# Side-chain replacements in a minibinder against bacterial NADH-quinone oxidoreductase

Target sequence, from NADH-quinone oxidoreductase: MPAPETAMMINVDAPKAAETCLKLRESGFSVLTMLTAKCKDDGFEMVYMLDNWETRERVFVFAFLSAHDPKIRSLTPDWEAADWLEREVYDMFGITFEGHPNLKRIITPENFTGHPLRKDFTDTD

Starting 64-residue minibinder: MKGFSKETREYLQAKKALLDAIGSPDFLKKVEEFIKAMERLAKAKPELAEQINKDIEAFEAVLR

The target site spans a largely hydrophobic sheet face (Thr33, Met34, Val47, Met49, Phe60), a helical surface (Trp84, Glu88, Met92) and nearby loops. The three-helix binder meets it mainly through helices 1 and 3.

All structures and effects on binding are computed, and none has been tested experimentally. Each trial modifies the running best, and its replacements are carried forward only if it ranks higher.

## Trial 1

Helix 3 receives asparagine in place of Gln51, which rests against target Trp84. The replacement is predicted to improve binding and is carried forward. Asn51 touches the same ring, so the contacts do not explain the gain.

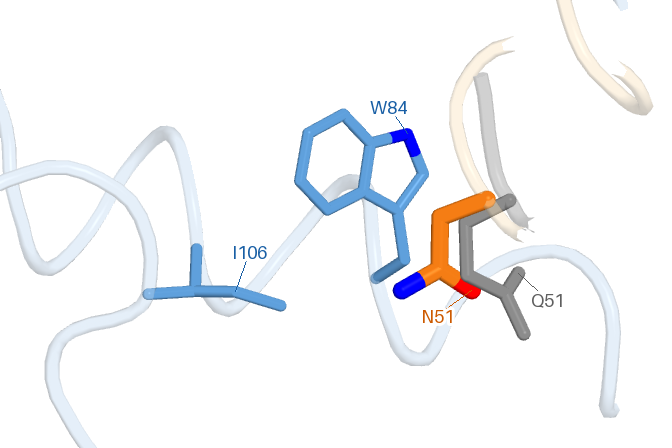
Asparagine (orange) in place of Gln51 (gray), with target Trp84 and Ile106 in blue. Each close-up shows one of several predicted models, with close polar atoms joined by dashes; the discussion ignores those that don't recur across predictions.

## Trial 2

This trial puts proline in place of Val62, a helix 3 residue touching target Met49. The design ranks lower. Pro62 meets target Trp53 instead, and binder Leu19 loses target Val47. Proline lacks a backbone amide hydrogen and may distort the end of the helix.

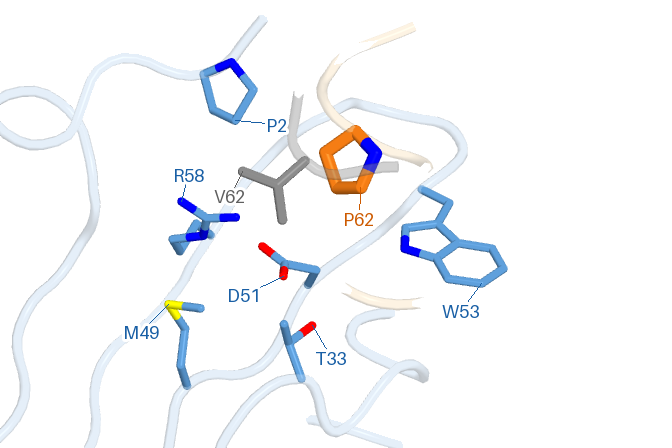
Proline in place of Val62, with target Met49 and Trp53.

## Trial 3

Helix 1 takes phenylalanine in place of Leu18, which grazes target Met34. This is predicted to impair binding. Phe18 packs against Met34, but despite gains elsewhere, neighboring Leu19 loses target Met34, Lys38 and Val47. The larger ring probably crowds that leucine off the sheet.

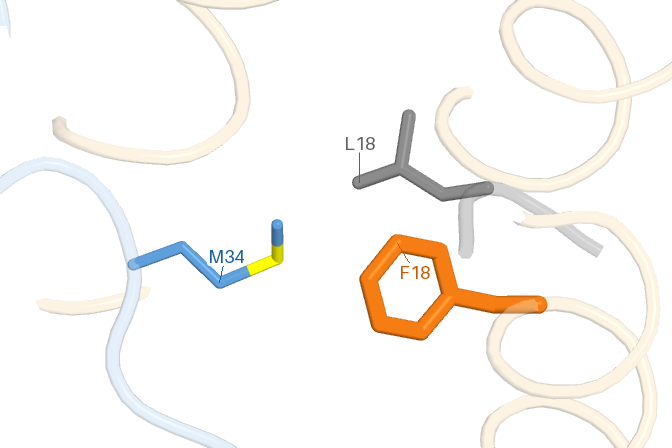
Phenylalanine in place of Leu18, with target Met34.

## Trial 4

Glutamine is tried in place of Val62, which lies against target Met49. The variant ranks far lower. Gln62 leaves Met49 and hydrogen-bonds to target Asp51 and Arg58, while binder Leu19 and Phe27 lose sheet contacts. The new polar bonds apparently cannot repay the lost hydrophobic packing.

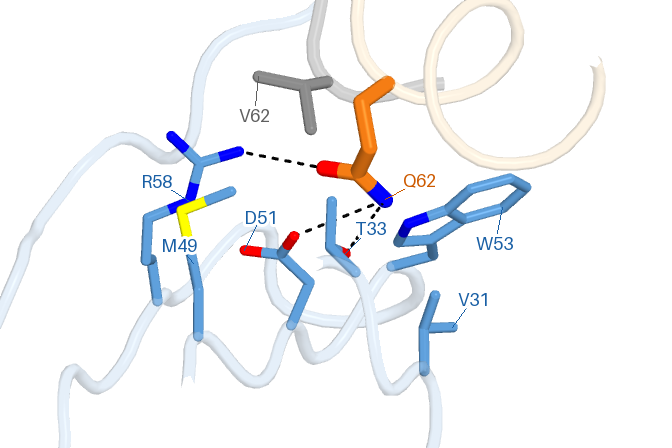
Glutamine in place of Val62, with target Met49, Asp51 and Arg58.

## Trial 5

Methionine goes in place of Leu12 in helix 1, and alanine in place of Asp55 in helix 3. Leu12 touches target Met92 and Leu117, and Asp55 hydrogen-bonds to target Trp84. The pair is predicted to impair binding. Met12 keeps the leucine's partners and adds target Pro116, whereas Ala55 has no stable contact. Either methionine's flexibility or the loss of a polar group at position 55 could be responsible.

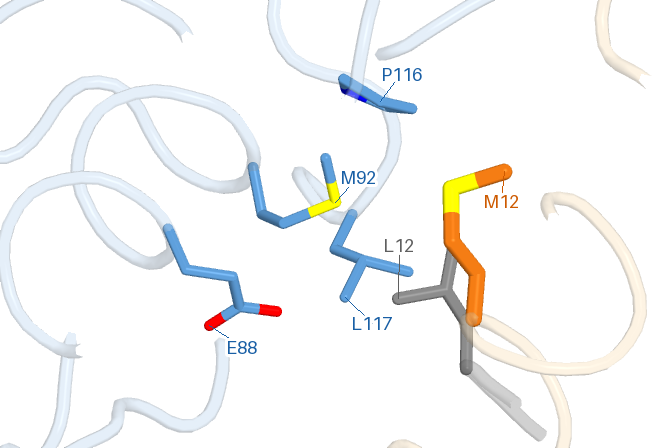
Methionine in place of Leu12, with target Met92, Pro116 and Leu117.

## Trial 6

The replacements are valine in place of Phe4, in the N-terminal loop, and serine in place of Ala58, in helix 3. Phe4 contacts target Thr108 and Pro116, and Ala58 contacts target Thr33. The ranking is essentially unchanged. Ser58 retains Thr33, while Val4 only brushes target Thr108 and Phe112, suggesting that the ring at position 4 is dispensable.

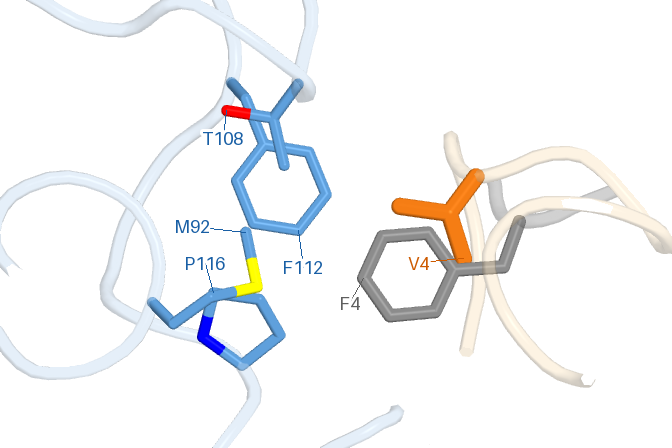
Valine in place of Phe4, with target Thr108, Phe112 and Pro116.

## Trial 7

This trial combines phenylalanine in place of Ile22, a loop residue touching target Met9 and Phe60, with threonine in place of Ala58, beside target Thr33. Predicted binding is strongly impaired. Thr58 keeps Thr33. Phe22 covers target Met34, Val47 and Phe60, while binder Leu19 loses the same partners as in trial 3. Aromatic crowding is again plausible, although the threonine may contribute.

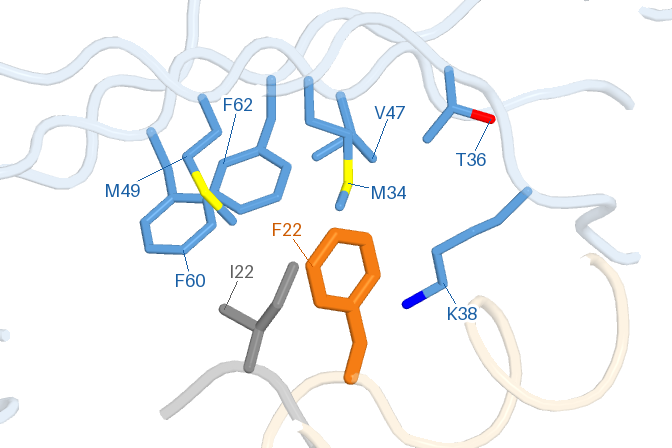
Phenylalanine in place of Ile22, with target Met34, Val47 and Phe60.

## Trial 8

Helix 1 receives glutamate in place of Lys15, which forms a salt bridge with target Glu88. The design ranks about level with the running best. Glu15 sits near the like-charged Glu88 but hydrogen-bonds to target Thr36. That bond may compensate, or the salt bridge may be worth little.

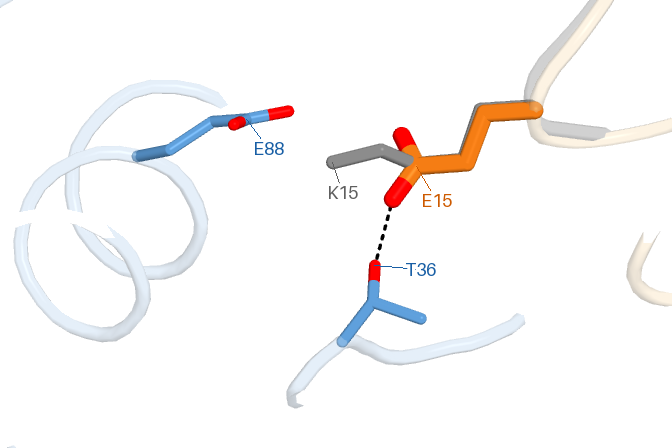
Glutamate in place of Lys15, with target Thr36 and Glu88.

## Trial 9

Helix 1 takes leucine in place of Tyr11 and glutamate in place of Asp20. Tyr11 packs against and hydrogen-bonds to target Glu88, while Asp20 grazes target Lys38. The result ranks far lower. Neither new residue holds a contact, the binder shifts, and its Leu19 and Phe27 lose sheet contacts. Tyr11 may anchor the binder's orientation, though its effect is not isolated.

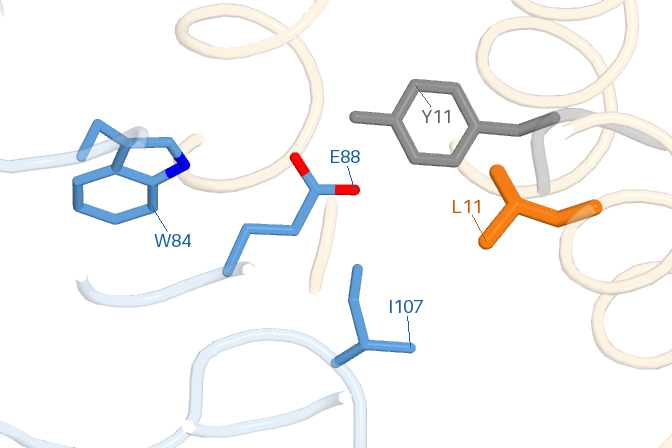
Leucine in place of Tyr11, with target Trp84, Glu88 and Ile107.

## Trial 10

Leucine goes in place of Phe4, which touches target Thr108 and Pro116, and glycine in place of Ala61, which meets target Trp53 from helix 3. Together they are predicted to improve binding, and both are carried forward. Leu4 keeps Pro116, the Gly61 backbone hydrogen-bonds to target Arg56, and binder Val62 picks up Trp53. Glycine may let the helix end settle closer, but either replacement could supply the gain.

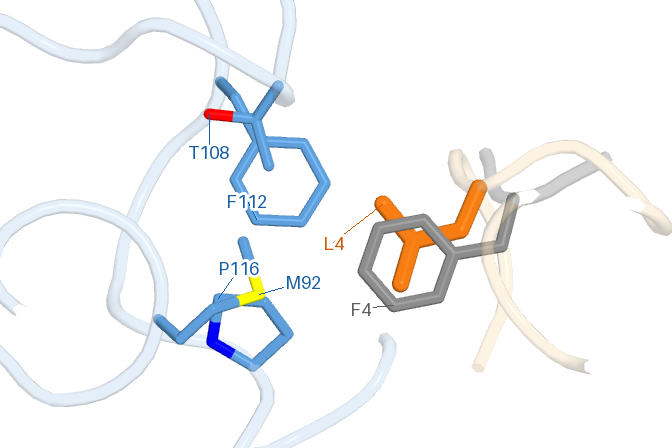
Leucine in place of Phe4, with target Thr108 and Pro116.

## Trial 11

Leucine is tried in place of Ala58, which sits against target Thr33. Predicted binding stays about the same. Leu58 reaches target Val31 as well as Thr33, so there seems to be room here but little reward for filling it.

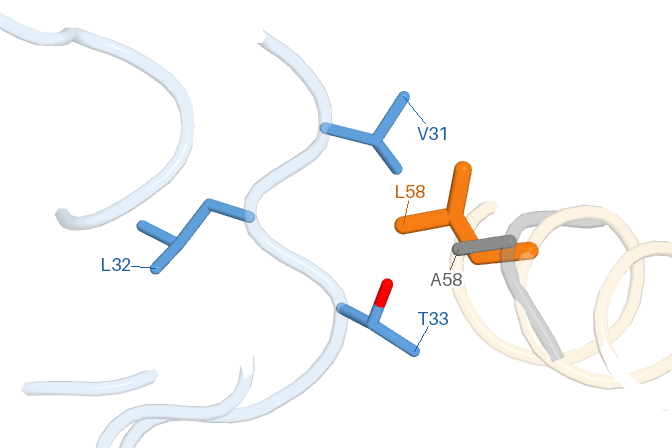
Leucine in place of Ala58, with target Val31 and Thr33.

## Trial 12

Helix 3 receives methionine in place of Leu48, which touches target Ile106, and proline in place of Gly61, whose backbone bonds to target Arg56. This combination ranks lower. Met48 moves to target Ile107, and Pro61 trades the hydrogen bond for contact with target Trp53. Binder Phe27 and Ala58 also lose sheet contacts. Proline may strain the helix, though the methionine cannot be excluded.

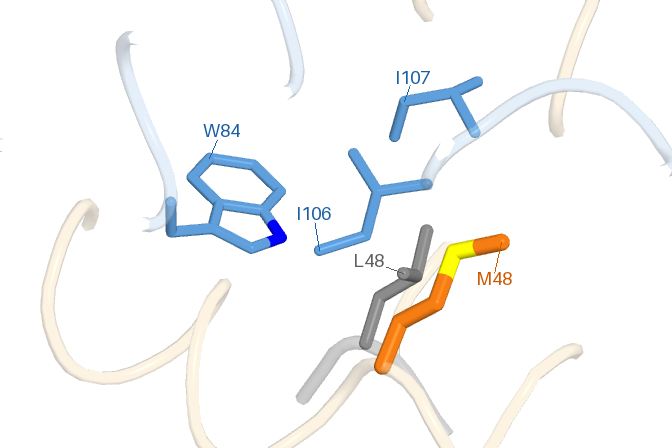
Methionine in place of Leu48, with target Ile106 and Ile107.

## Trial 13

The replacements are isoleucine in place of Phe27, in helix 2, and tyrosine in place of Val62. Both original residues touch target Met49, with Phe27 also meeting target Phe60 and Val62 target Trp53. The models predict impaired binding. Ile27 makes no lasting contact, while Tyr62 lies against target Met49 and Arg58. Isoleucine is probably too short to reach the sheet, and tyrosine's bulk may add to the cost.

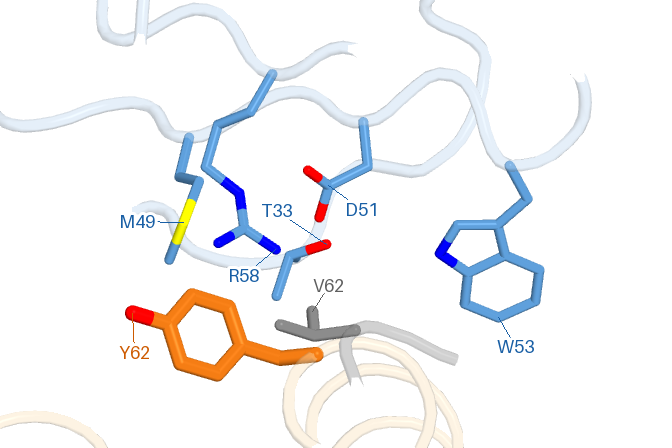
Tyrosine in place of Val62, with target Met49, Trp53 and Arg58.

## Trial 14

This trial pairs leucine in place of Phe27, which contacts target Met49 and Phe60, with tyrosine in place of Ala58, next to target Thr33. It ranks far lower than the running best. Leu27 has no stable partner, Tyr58 meets target Val31, and binder Leu19 loses target Met34. The pattern again suggests a need for the ring at position 27, although both trials include another replacement.

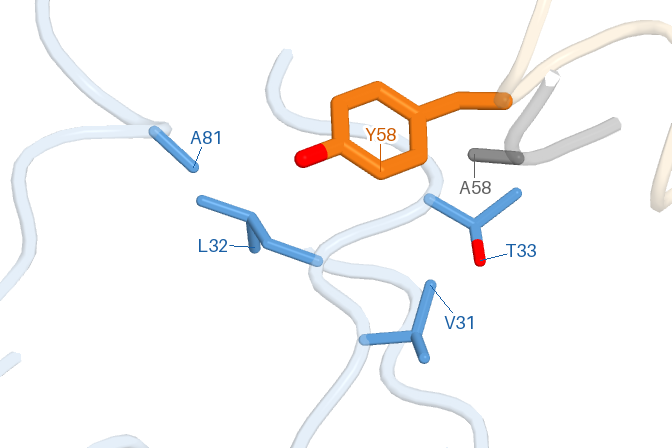
Tyrosine in place of Ala58, with target Val31 and Thr33.

## Trial 15

Valine goes in place of Thr8, which brushes target Ile107 from helix 1, and asparagine in place of Glu32, a helix 2 residue without a regular target partner. The ranking holds about steady. Val8 packs against Ile107, Asn32 stays unengaged, and binder Lys2 loses its packing against target Asp123. These changes may be small or may cancel.

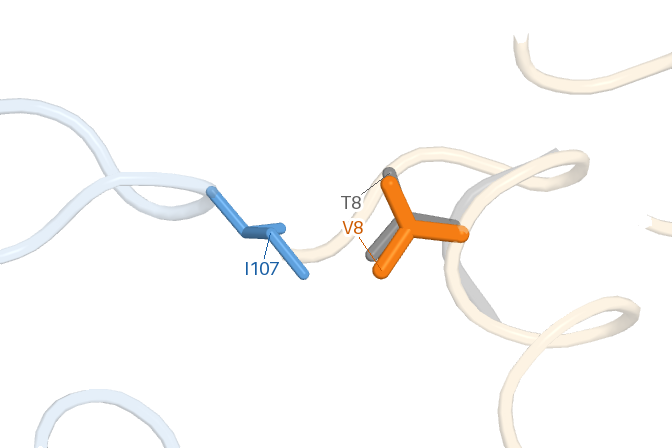
Valine in place of Thr8, with target Ile107.

## Trial 16

The N-terminal loop takes arginine in place of Lys2, which touches target Asp123 and forms a backbone hydrogen bond to it. No appreciable change in binding is predicted. Arg2 instead forms a salt bridge with target Asp125, perhaps an even exchange between flexible chain ends.

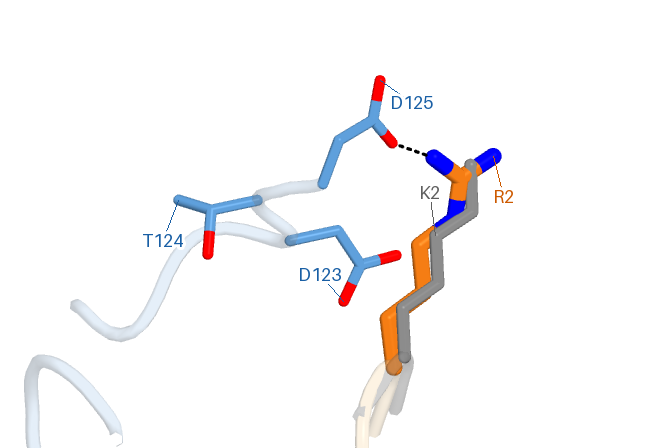
Arginine in place of Lys2, with target Asp123 and Asp125.

## Trial 17

Arginine goes in place of Lys45, a loop residue with no consistent target contact, and serine in place of Asp55, which hydrogen-bonds to target Trp84. The design ranks higher, and both replacements are kept. Arg45 hydrogen-bonds to the backbone of target Ile107, while Ser55 only grazes target Trp84 and Leu85. Arginine's reach may help, as may removing a charge beside hydrophobic residues, although the design with uncharged Ala55 ranks lower in trial 5. The two contributions are not separated.

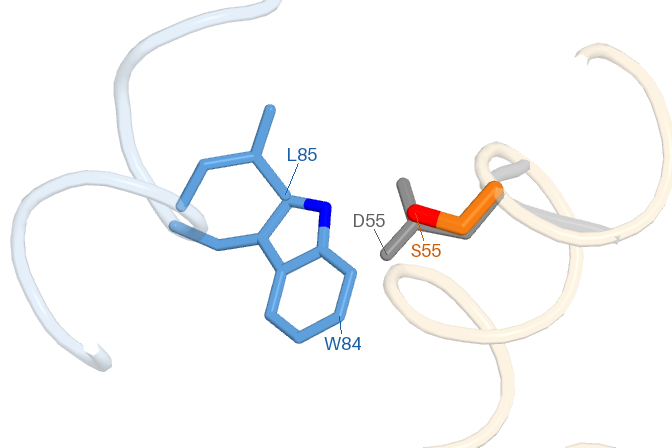
Serine in place of Asp55, with target Trp84 and Leu85.

## The best design and what the target favors

The design from trial 17 is the overall best. It carries Leu4, Arg45, Asn51, Ser55 and Gly61, ranks far higher than the start, and has a confidently predicted interface.

Final sequence: MKGLSKETREYLQAKKALLDAIGSPDFLKKVEEFIKAMERLAKARPELAENINKSIEAFEGVLR

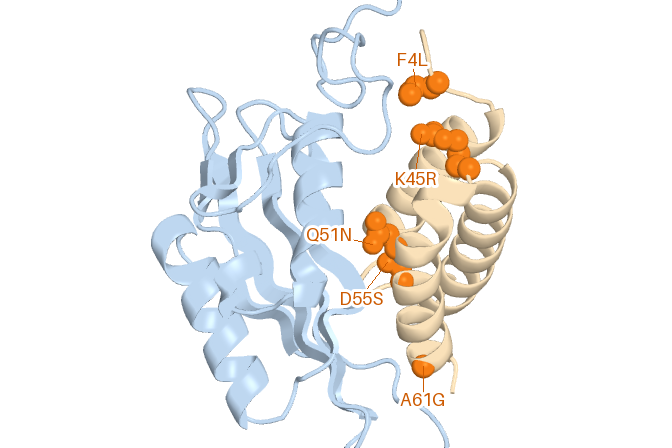
The final complex, with the target pale blue, the binder pale orange and side chains that differ from the start as orange spheres.

The predictions favor a closely fitted hydrophobic patch over the target sheet: aliphatic binder residues at 18, 19, 22 and 62, and phenylalanine at 27. Binder Phe59 belongs to this patch but is untested. Against the target's helical surface they favor keeping Tyr11 and Leu12, with asparagine at 51. At the edges they favor Arg45 with Ser55 and Leu4 with Gly61, pairs that each add a hydrogen bond involving backbone. Binder positions 2 and 15 appear tolerant, and 58 accepts alanine, serine or leucine.

The predictions disfavor phenylalanine at 18 or 22, proline late in helix 3, glutamine at 62, and removal of the rings at 11 or 27, although several of these lessons rest on paired replacements. Most lower-ranking designs loosen binder Leu19 or Phe27 from the sheet, so preserving that packing appears to matter more than adding contacts elsewhere.